A phenylalanine on one of the target's helices is the landmark of this binding site. Around it lie other helical residues, both hydrophobic and charged, along with short loops and the acidic tail that ends the chain. The target is the PTS system mannose-specific EIIAB component from the Terrabacteria group, and the binder is a helical minibinder of 79 residues. Every structure and binding effect described here, however believable, is computed rather than measured.

Target sequence: MLGLIVTGHGNFATGLQSSLRLIAGEKENMCFVDFEEKDSVEDLAGKLSVAIDSLTDVDGILFLCDLTGGSPFKTAVELSVKNDKPMEVIGGSNLPMVIELSMAKDFIDSLETLTNMAISTGKDSIVKFAFTAHKEDNNDEDGI

Starting binder sequence: SRELSRRFIKAARESVEHAKRQLGKLKSPEDRYWFKETTRKVYKSFLAPMRWAAREVGLEEILPELEKTIKKMFEEAVS

The predicted pose of the binder on its target:
Amino acid sequence: MLGLIVTGHGNFATGLQSSLRLIAGEKENMCFVDFEEKDSVEDLAGKLSVAIDSLTDVDGILFLCDLTGGSPFKTAVELSVKNDKPMEVIGGSNLPMVIELSMAKDFIDSLETLTNMAISTGKDSIVKFAFTAHKEDNNDEDGI
Amino acid sequence: SRELSRRFIKAARESVEHAKRQLGKLKSPEDRYWFKETTRKVYKSFLAPMRWAAREVGLEEILPELEKTIKKMFEEAVS
Repeated sequence: MLGLIVTGHGNFATGLQSSLRLIAGEKENMCFVDFEEKDSVEDLAGKLSVAIDSLTDVDGILFLCDLTGGSPFKTAVELSVKNDKPMEVIGGSNLPMVIELSMAKDFIDSLETLTNMAISTGKDSIVKFAFTAHKEDNNDEDGI
Repeated sequence: SRELSRRFIKAARESVEHAKRQLGKLKSPEDRYWFKETTRKVYKSFLAPMRWAAREVGLEEILPELEKTIKKMFEEAVS
């Protein structure tokens, strides 16, 4: 069983939580931590530490951050190297990653596998609308 | 192998029950249309986890029946 911590600037985390709740419902072993205008980096580290401690039944934690190299990302990396529990950190997170991983974390026991899946989903979910890509396609069998 | 299938079916059932509750609250035809499309995306979000998990433990043979079962559950929810 793996845990997720979503964190980012402003209401990045709670905004994604609101969307996840609407689309897929409440999920266990997930925390959503905002880095708000009023927060210092120390305040953020405290909030992330509380979130880590609240995930008592998990064997590892994946952080889903808004921006690579931002304060939430750097703080998550710092906490990950200090903790005995395995932890990984991703920047550039989006809603499709959060939705898919909210389910996948319950079934994938490898933190490395979950992390690789998150990266793949995040990249594959970014698409440009194109009329010409849908002309008589021969491979849409998995849709409902 | 049976354990992995049961866990995915349980998670799919929870998602389907959530979708049914949400659709029961929505009155606008447009809101219902968009939520059904969103629910189809939730179904597709099961595909990669199922395939990755089965490959990780060498049980890819369960995928055809498991994917068929979960697809049917979601189709009924959005019908």

In the starting model, the binder's first helix places Arg7, Phe8 and Ala11 against that phenylalanine, Phe107, while its His18 meets the target's backbone at Leu22 and Gly25. The second helix runs across target Ile23, Glu100, Met103 and Met117, and the third reaches the target's last residue, Ile144. Each design is compared with the baseline, meaning the best design so far.

## Design 1: Glu75

With asparagine in place of Glu75 in the binder's third helix, predicted affinity is essentially unchanged. Both side chains rest against target Ile144. Asparagine adds a hydrogen bond to that residue's backbone, and binder Phe74 comes into contact with it too. Chain ends are often mobile, which may limit the value of such additions. The swap is not kept.

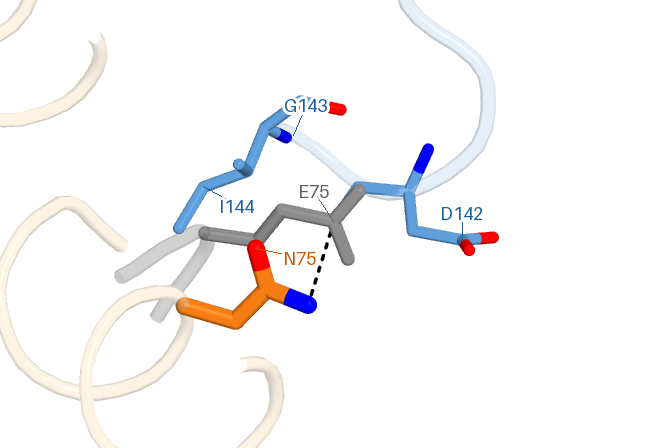
Asparagine (orange) in place of binder Glu75 (gray), with target Asp142, Gly143 and Ile144 in blue. The close-ups each come from a single predicted structure, whose polar contacts are dashed; some don't hold up in repeat predictions, and the text doesn't count them.

## Design 2: Lys44

Tyrosine in place of Lys44, in the second helix, leaves the ranking about where it was. Lysine only grazes target Gly143, and tyrosine finds no lasting partner. Binder Tyr43 and Lys71 lose touch with target Ile144 at no evident cost. The starting design remains the baseline.

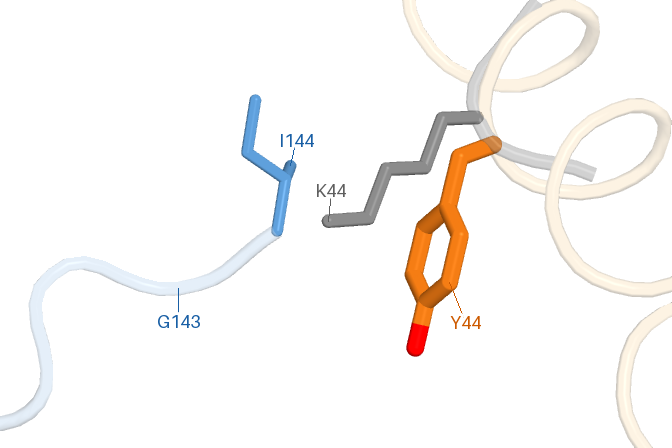
Tyrosine in place of binder Lys44, near target Gly143 and Ile144.

## Design 3: Ser15

Isoleucine in place of Ser15, in the first helix, ranks better. The small, polar serine hardly reaches target Lys27, whereas isoleucine settles against target Met103, as binder Val42 now does too. Covering this hydrophobic methionine plausibly helps, though a new salt bridge from binder Arg7 to target Asp109 may contribute. Ile15 is carried forward.

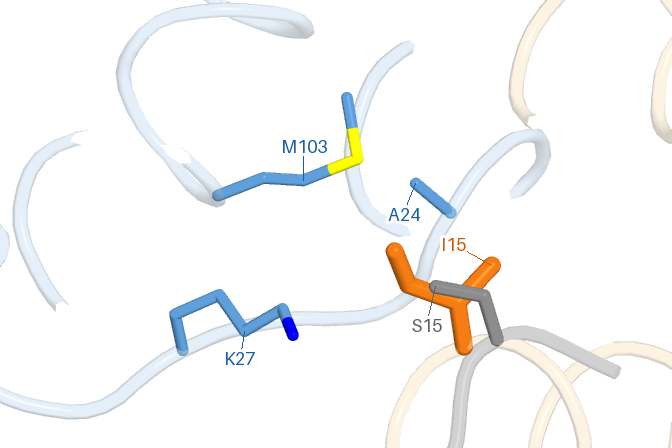
Isoleucine in place of binder Ser15, with target Ala24, Lys27 and Met103.

## Design 4: Phe46

Histidine in place of Phe46 makes predicted affinity fall sharply. In the baseline, this second-helix ring lies against target Met103 and Phe107. With histidine, the binder cannot be placed reliably, so there are no new contacts to read. A smaller, more polar ring is probably a poor match for two hydrophobic partners. Phe46 stays.

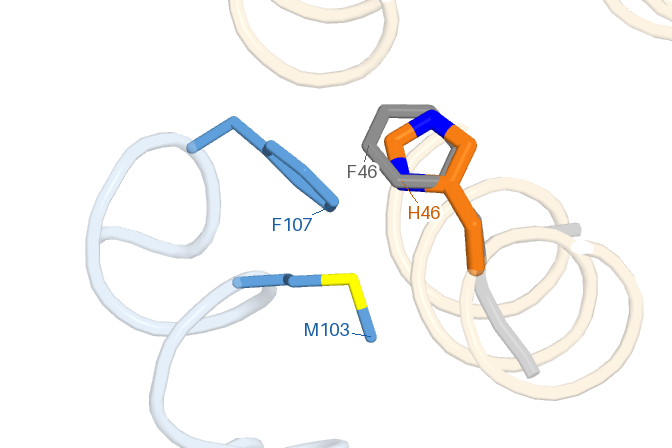
Histidine in place of binder Phe46, with target Met103 and Phe107.

## Design 5: Ala11 and His18

Tryptophan in place of Ala11, together with phenylalanine in place of His18, ranks far lower. Both are first-helix positions: Ala11 sits against target Phe107, and His18 hydrogen-bonds to the backbone of target Arg21, Leu22 and Gly25. The new complex is too uncertain to interpret. Tryptophan may be too bulky, and phenylalanine's ring cannot make those hydrogen bonds, but the two effects cannot be separated. Neither swap is kept.

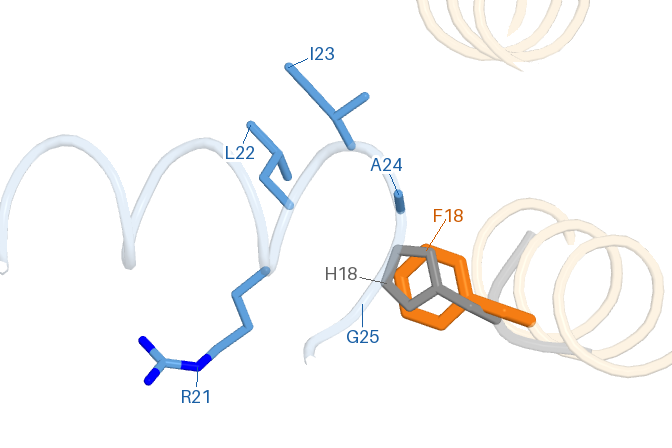
Phenylalanine in place of binder His18, beside target Arg21 through Gly25.

## Design 6: Ala48 and Trp52

With asparagine in place of Ala48 and threonine in place of Trp52, both in the second helix, predicted affinity rises. Alanine has no stable partner, while asparagine hydrogen-bonds to target Glu100, which loses its bond to binder Ser45. Tryptophan lies on target Thr113 and Met117; threonine keeps Met117 and picks up Ile108. Binder Ala53 also meets target Phe107, suggesting that the helix sits closer. Either swap could account for the gain, and both enter the baseline.

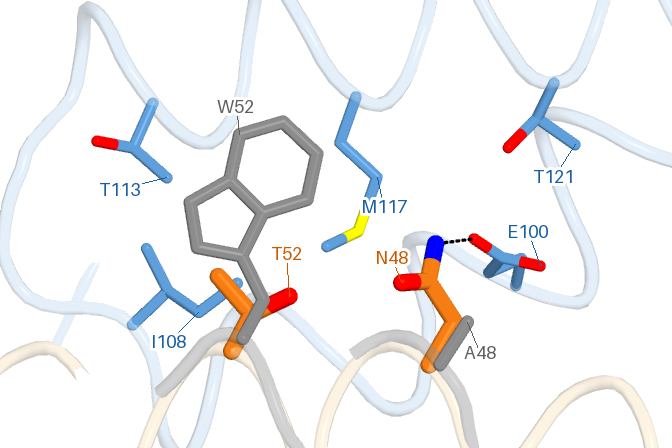
Threonine in place of binder Trp52 and asparagine in place of Ala48, with target Glu100, Ile108, Thr113 and Met117.

## Design 7: His18 and Tyr43

A design with threonine in place of His18 and isoleucine in place of Tyr43 ranks worse. Threonine still touches target Ala24 but makes none of histidine's backbone hydrogen bonds. In the second helix, isoleucine gives up tyrosine's contact with target Ile144. Each swap removes something, so neither can take the blame alone, and both are dropped.

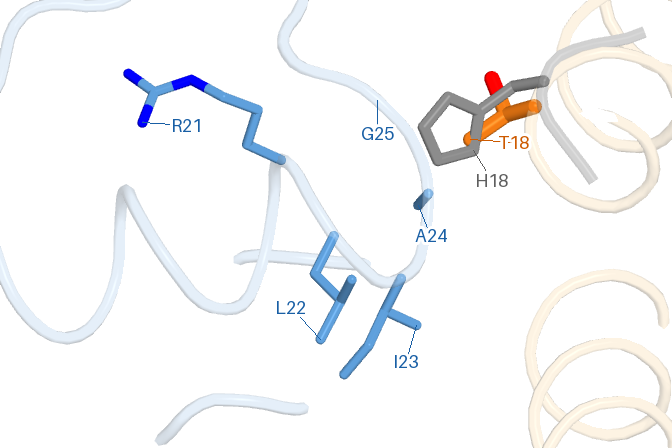
Threonine in place of binder His18, beside target Arg21 through Gly25.

## Design 8: Lys20 and Ala53

Leucine in place of Lys20, paired with valine in place of Ala53, ranks far worse. Lys20, in the first helix, has no regular contact with the target, while Ala53, in the second, rests on target Phe107. No dependable arrangement emerges for the variant. A branched valine might crowd the phenylalanine, although an effect of the leucine cannot be excluded. The baseline stands.

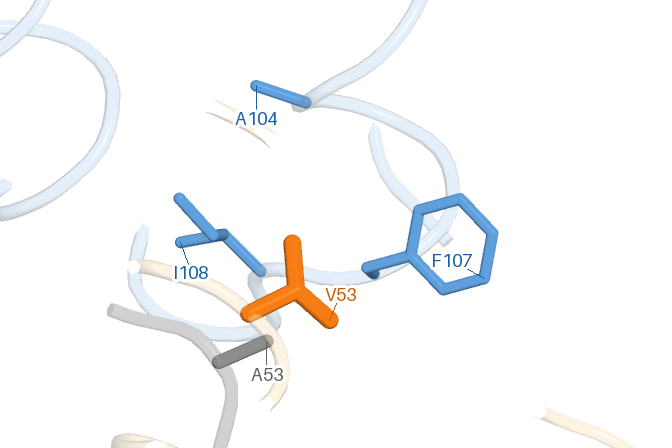
Valine in place of binder Ala53, overlaid on the baseline's pose, with target Ala104, Phe107 and Ile108.

## Design 9: Ile15

With aspartate in place of Ile15, predicted affinity holds about level. The hydrophobic contact with target Met103 gives way to a salt bridge with target Lys27, and binder Pro49 now touches target Met103 and Met117. Position 15 lies within reach of both a nonpolar and a positive partner, so it can apparently be useful in either of two ways. Ile15 is retained.

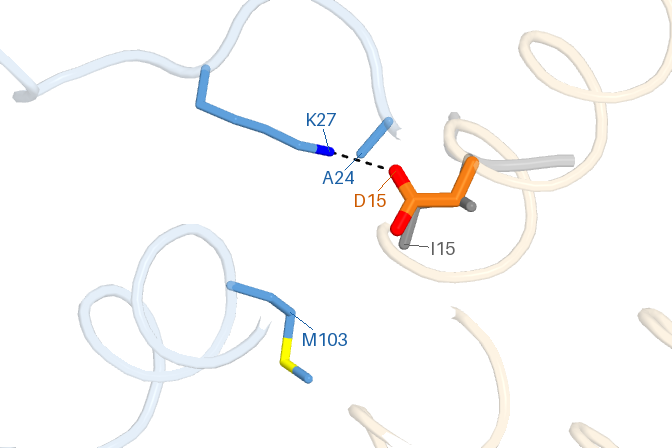
Aspartate in place of binder Ile15, with target Ala24, Lys27 and Met103.

## Design 10: Phe35

Glutamate in place of Phe35, in the second helix, ranks lower. Phenylalanine only brushes target Leu22 and Ile23, and glutamate holds on to nothing, while binder Arg51 gains a salt bridge to target Asp142. These contacts do not readily explain the decline; a charge may simply be unwelcome beside that hydrophobic pair. The swap is set aside.

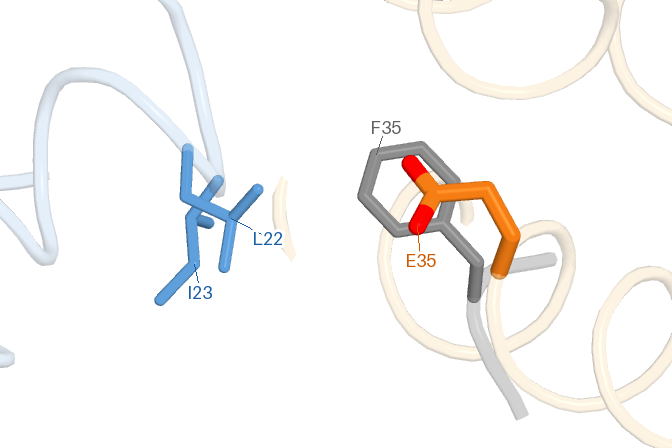
Glutamate in place of binder Phe35, near target Leu22 and Ile23.

## Design 11: Ser45

Phenylalanine in place of Ser45 makes no real difference to the ranking. From the second helix, serine makes only glancing contact with target Glu100 and Met103, whereas the ring spreads over target Pro96, Ile99 and Glu100. Touching more surface does not automatically raise predicted affinity. Ser45 stays.

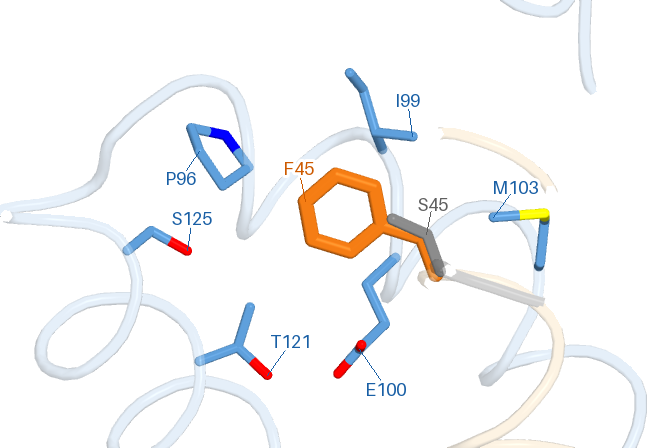
Phenylalanine in place of binder Ser45, with target Pro96, Ile99, Glu100 and Met103.

## Design 12: His18

With glycine in place of His18, predicted affinity falls steeply. The hydrogen bonds to the backbone of target Arg21, Leu22 and Gly25 vanish, as does the packing against Ala24 and Gly25. A new salt bridge from binder Lys44 to target Asp142 does not compensate. This lone swap points to the importance of histidine, though glycine may also destabilize the first helix. It is discarded.

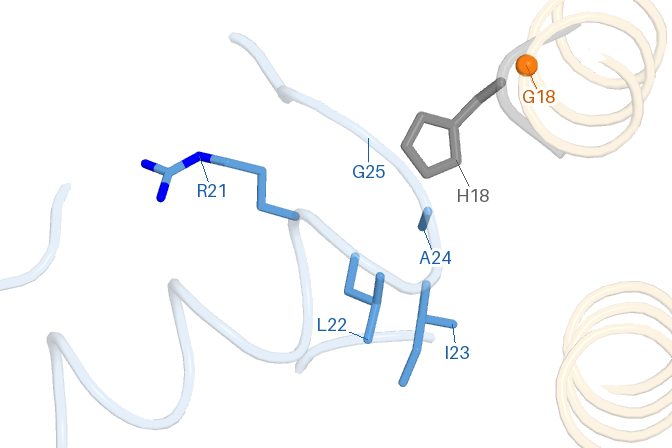
Glycine in place of binder His18, beside target Arg21 through Gly25.

## Design 13: Val57

Lysine in place of Val57, in the second helix, ranks higher. Valine makes no sustained contact, but the longer, positive lysine forms a salt bridge with target Asp109 and a hydrogen bond to the backbone of target Phe107. Binder Glu56 shifts from target Thr113 to the backbone of Asp109 and Ser110. This brings its negative charge near that of Asp109, a repulsion the lysine may soften. Lys57 joins the baseline.

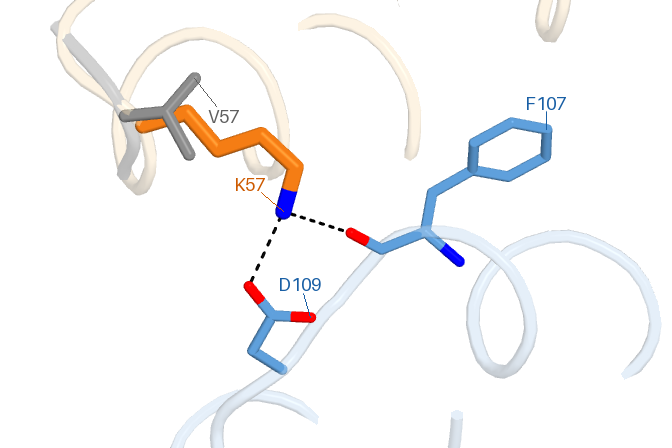
Lysine in place of binder Val57, with target Phe107 and Asp109.

## Design 14: Ser45 and Ala53

Combining lysine in place of Ser45 with tryptophan in place of Ala53 gives a design that ranks far lower. Where serine simply rests on target Glu100, lysine forms a salt bridge with it and hydrogen-bonds to target Ser125 and the Ile144 backbone. Tryptophan, like alanine, touches target Phe107. However, binder Arg40 and Tyr43 leave Ile144, and binder Glu56 loses its bond to the target's Asp109 backbone. Bulk at position 53 is a reasonable suspect, but this pair cannot establish it. Neither swap is kept.

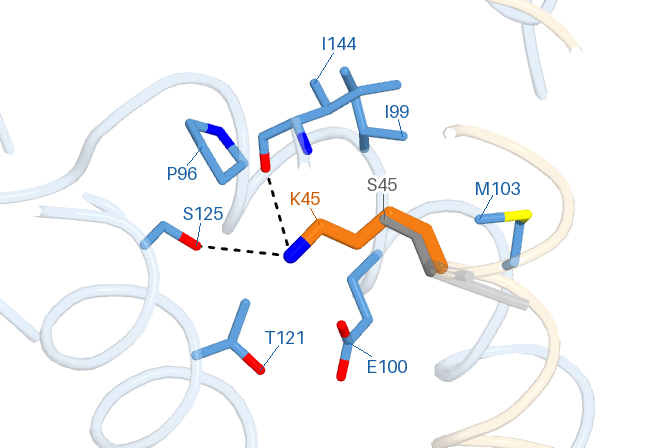
Lysine in place of binder Ser45, with target Ile99, Glu100, Ser125 and Ile144.

## Design 15: Phe74

Leucine in place of Phe74, in the third helix, ranks about level with the baseline. The ring's contact with target Ile144 disappears, and leucine makes none of its own. As in the first two designs, a change in packing against the tail seems to matter little. Phe74 remains.

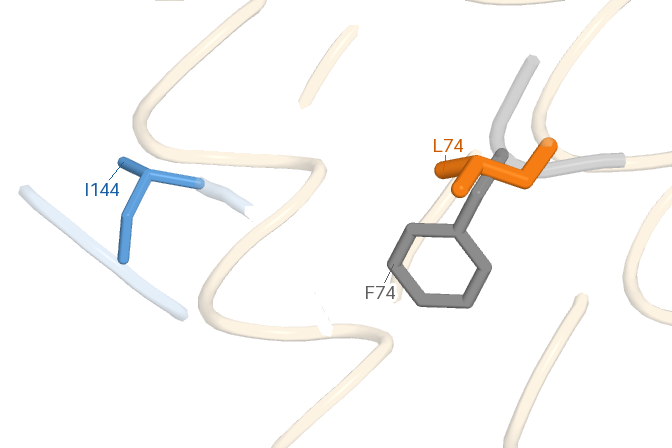
Leucine in place of binder Phe74, near target Ile144.

## Design 16: His18

Methionine in place of His18 ranks far worse. It lies against target Leu22, Ile23 and Ala24, but histidine's hydrogen bonds to the backbone are gone. A target helix ends here, and such ends expose carbonyl oxygens that welcome a hydrogen-bond donor. Because methionine suits helices and still makes contact, the missing bonds are the likelier cause. His18 is retained.

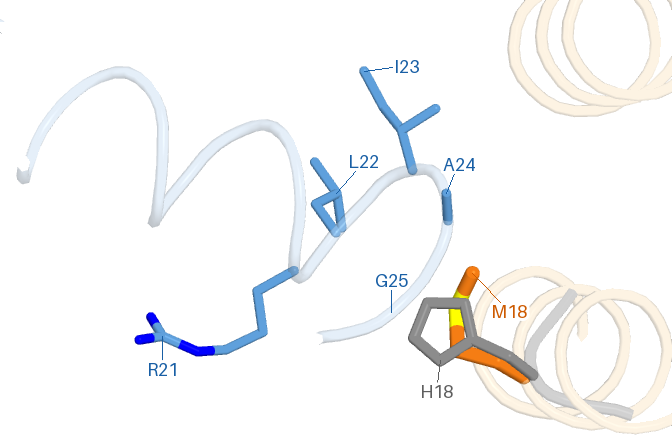
Methionine in place of binder His18, beside target Arg21 through Gly25.

## Design 17: Ala53

With methionine in place of Ala53, predicted affinity falls. Either side chain touches target Phe107, but with methionine, binder Glu56 leaves the backbone of target Asp109 and Ser110 and returns to Thr113. The larger residue may hold the helix away from that loop. This reading also fits the paired designs carrying valine or tryptophan here. Ala53 stays.

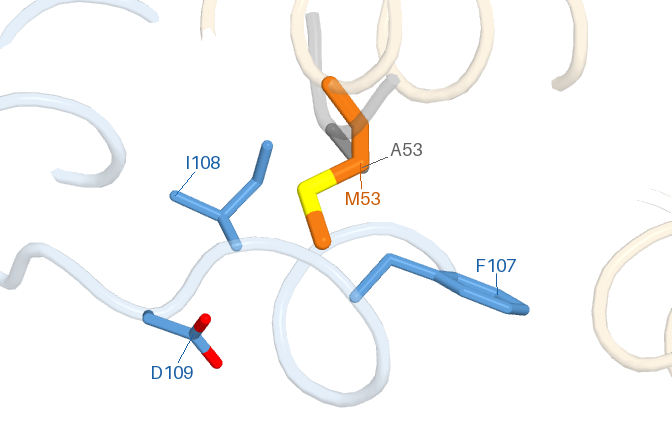
Methionine in place of binder Ala53, with target Phe107, Ile108 and Asp109.

## Design 18: Arg7 and Phe74

Proline in place of Arg7, along with tyrosine in place of Phe74, ranks worse. Arginine hydrogen-bonds to the backbone of target Asp106 and leans on Phe107; proline does neither and can distort a helix. Tyrosine loses the contact with target Ile144. Since leucine at position 74 loses it without penalty, proline is the more probable cause, though it is not tested alone. Both swaps are dropped.

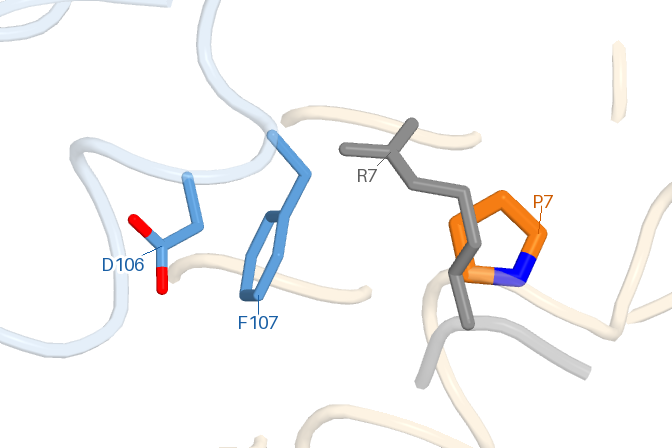
Proline in place of binder Arg7, with target Asp106 and Phe107.

## Design 19: Pro49

With valine in place of Pro49, predicted affinity rises. Proline touches target Glu100 and Ala104, whereas valine nestles among target Met103, Ala104 and Phe107, a wholly hydrophobic set of partners. It also restores the backbone hydrogen-bond donor that proline lacks, which may steady the second helix. Nearby, binder Val42 meets target Met103 and binder Ser45 hydrogen-bonds to target Glu100. Val49 is kept.

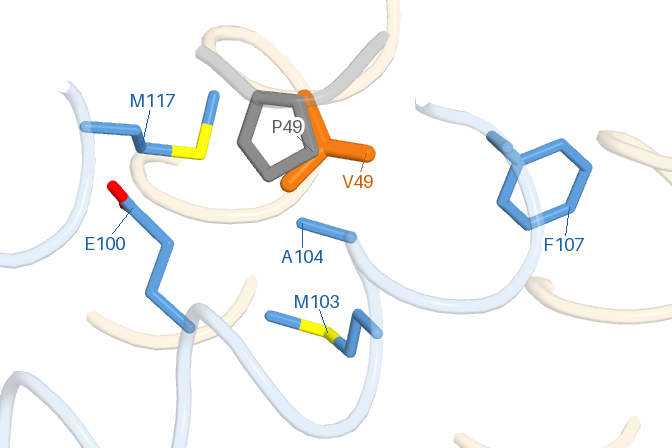
Valine in place of binder Pro49, with target Glu100, Met103, Ala104 and Phe107.

## The resulting binder

Design 19 is the best overall and ranks far better than the start, with a confidently predicted interface. It carries isoleucine in place of Ser15, asparagine in place of Ala48, valine in place of Pro49, threonine in place of Trp52 and lysine in place of Val57.

Final binder sequence: SRELSRRFIKAAREIVEHAKRQLGKLKSPEDRYWFKETTRKVYKSFLNVMRTAAREKGLEEILPELEKTIKKMFEEAVS

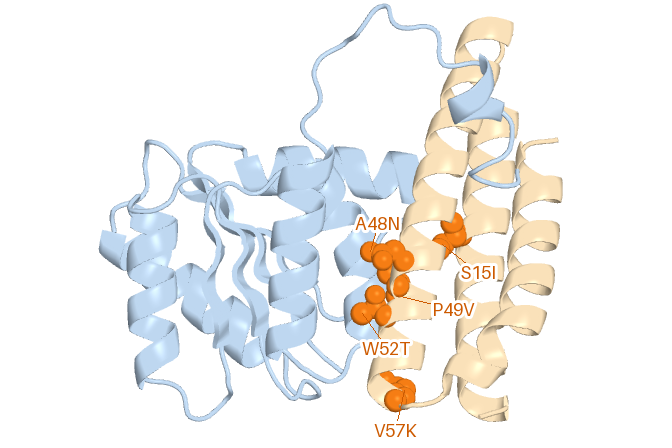
The whole final complex, with the target pale blue, the binder pale orange and the side chains that differ from the start as orange spheres.

The predictions favor a close hydrophobic fit around target Met103, Ala104 and Phe107. On the binder, that means phenylalanine at 46, valine at 49 and a small alanine at 53, with Arg7, Phe8 and Ala11 also lining the target's ring. Binder position 15 can take either isoleucine, for target Met103, or aspartate, for target Lys27.

Around this patch, they favor specific polar partners: histidine at 18 for the target's backbone between Arg21 and Gly25, and lysine at 57 for target Asp109. Asparagine at 48, facing target Glu100, and threonine at 52, facing target Ile108 and Met117, are supported only as a pair.

Extra contact with the target's tail, or a ring at binder position 45, brings little predicted benefit. The models argue against replacing His18, enlarging Ala53, putting histidine at 46 or glutamate at 35, and probably against proline at 7.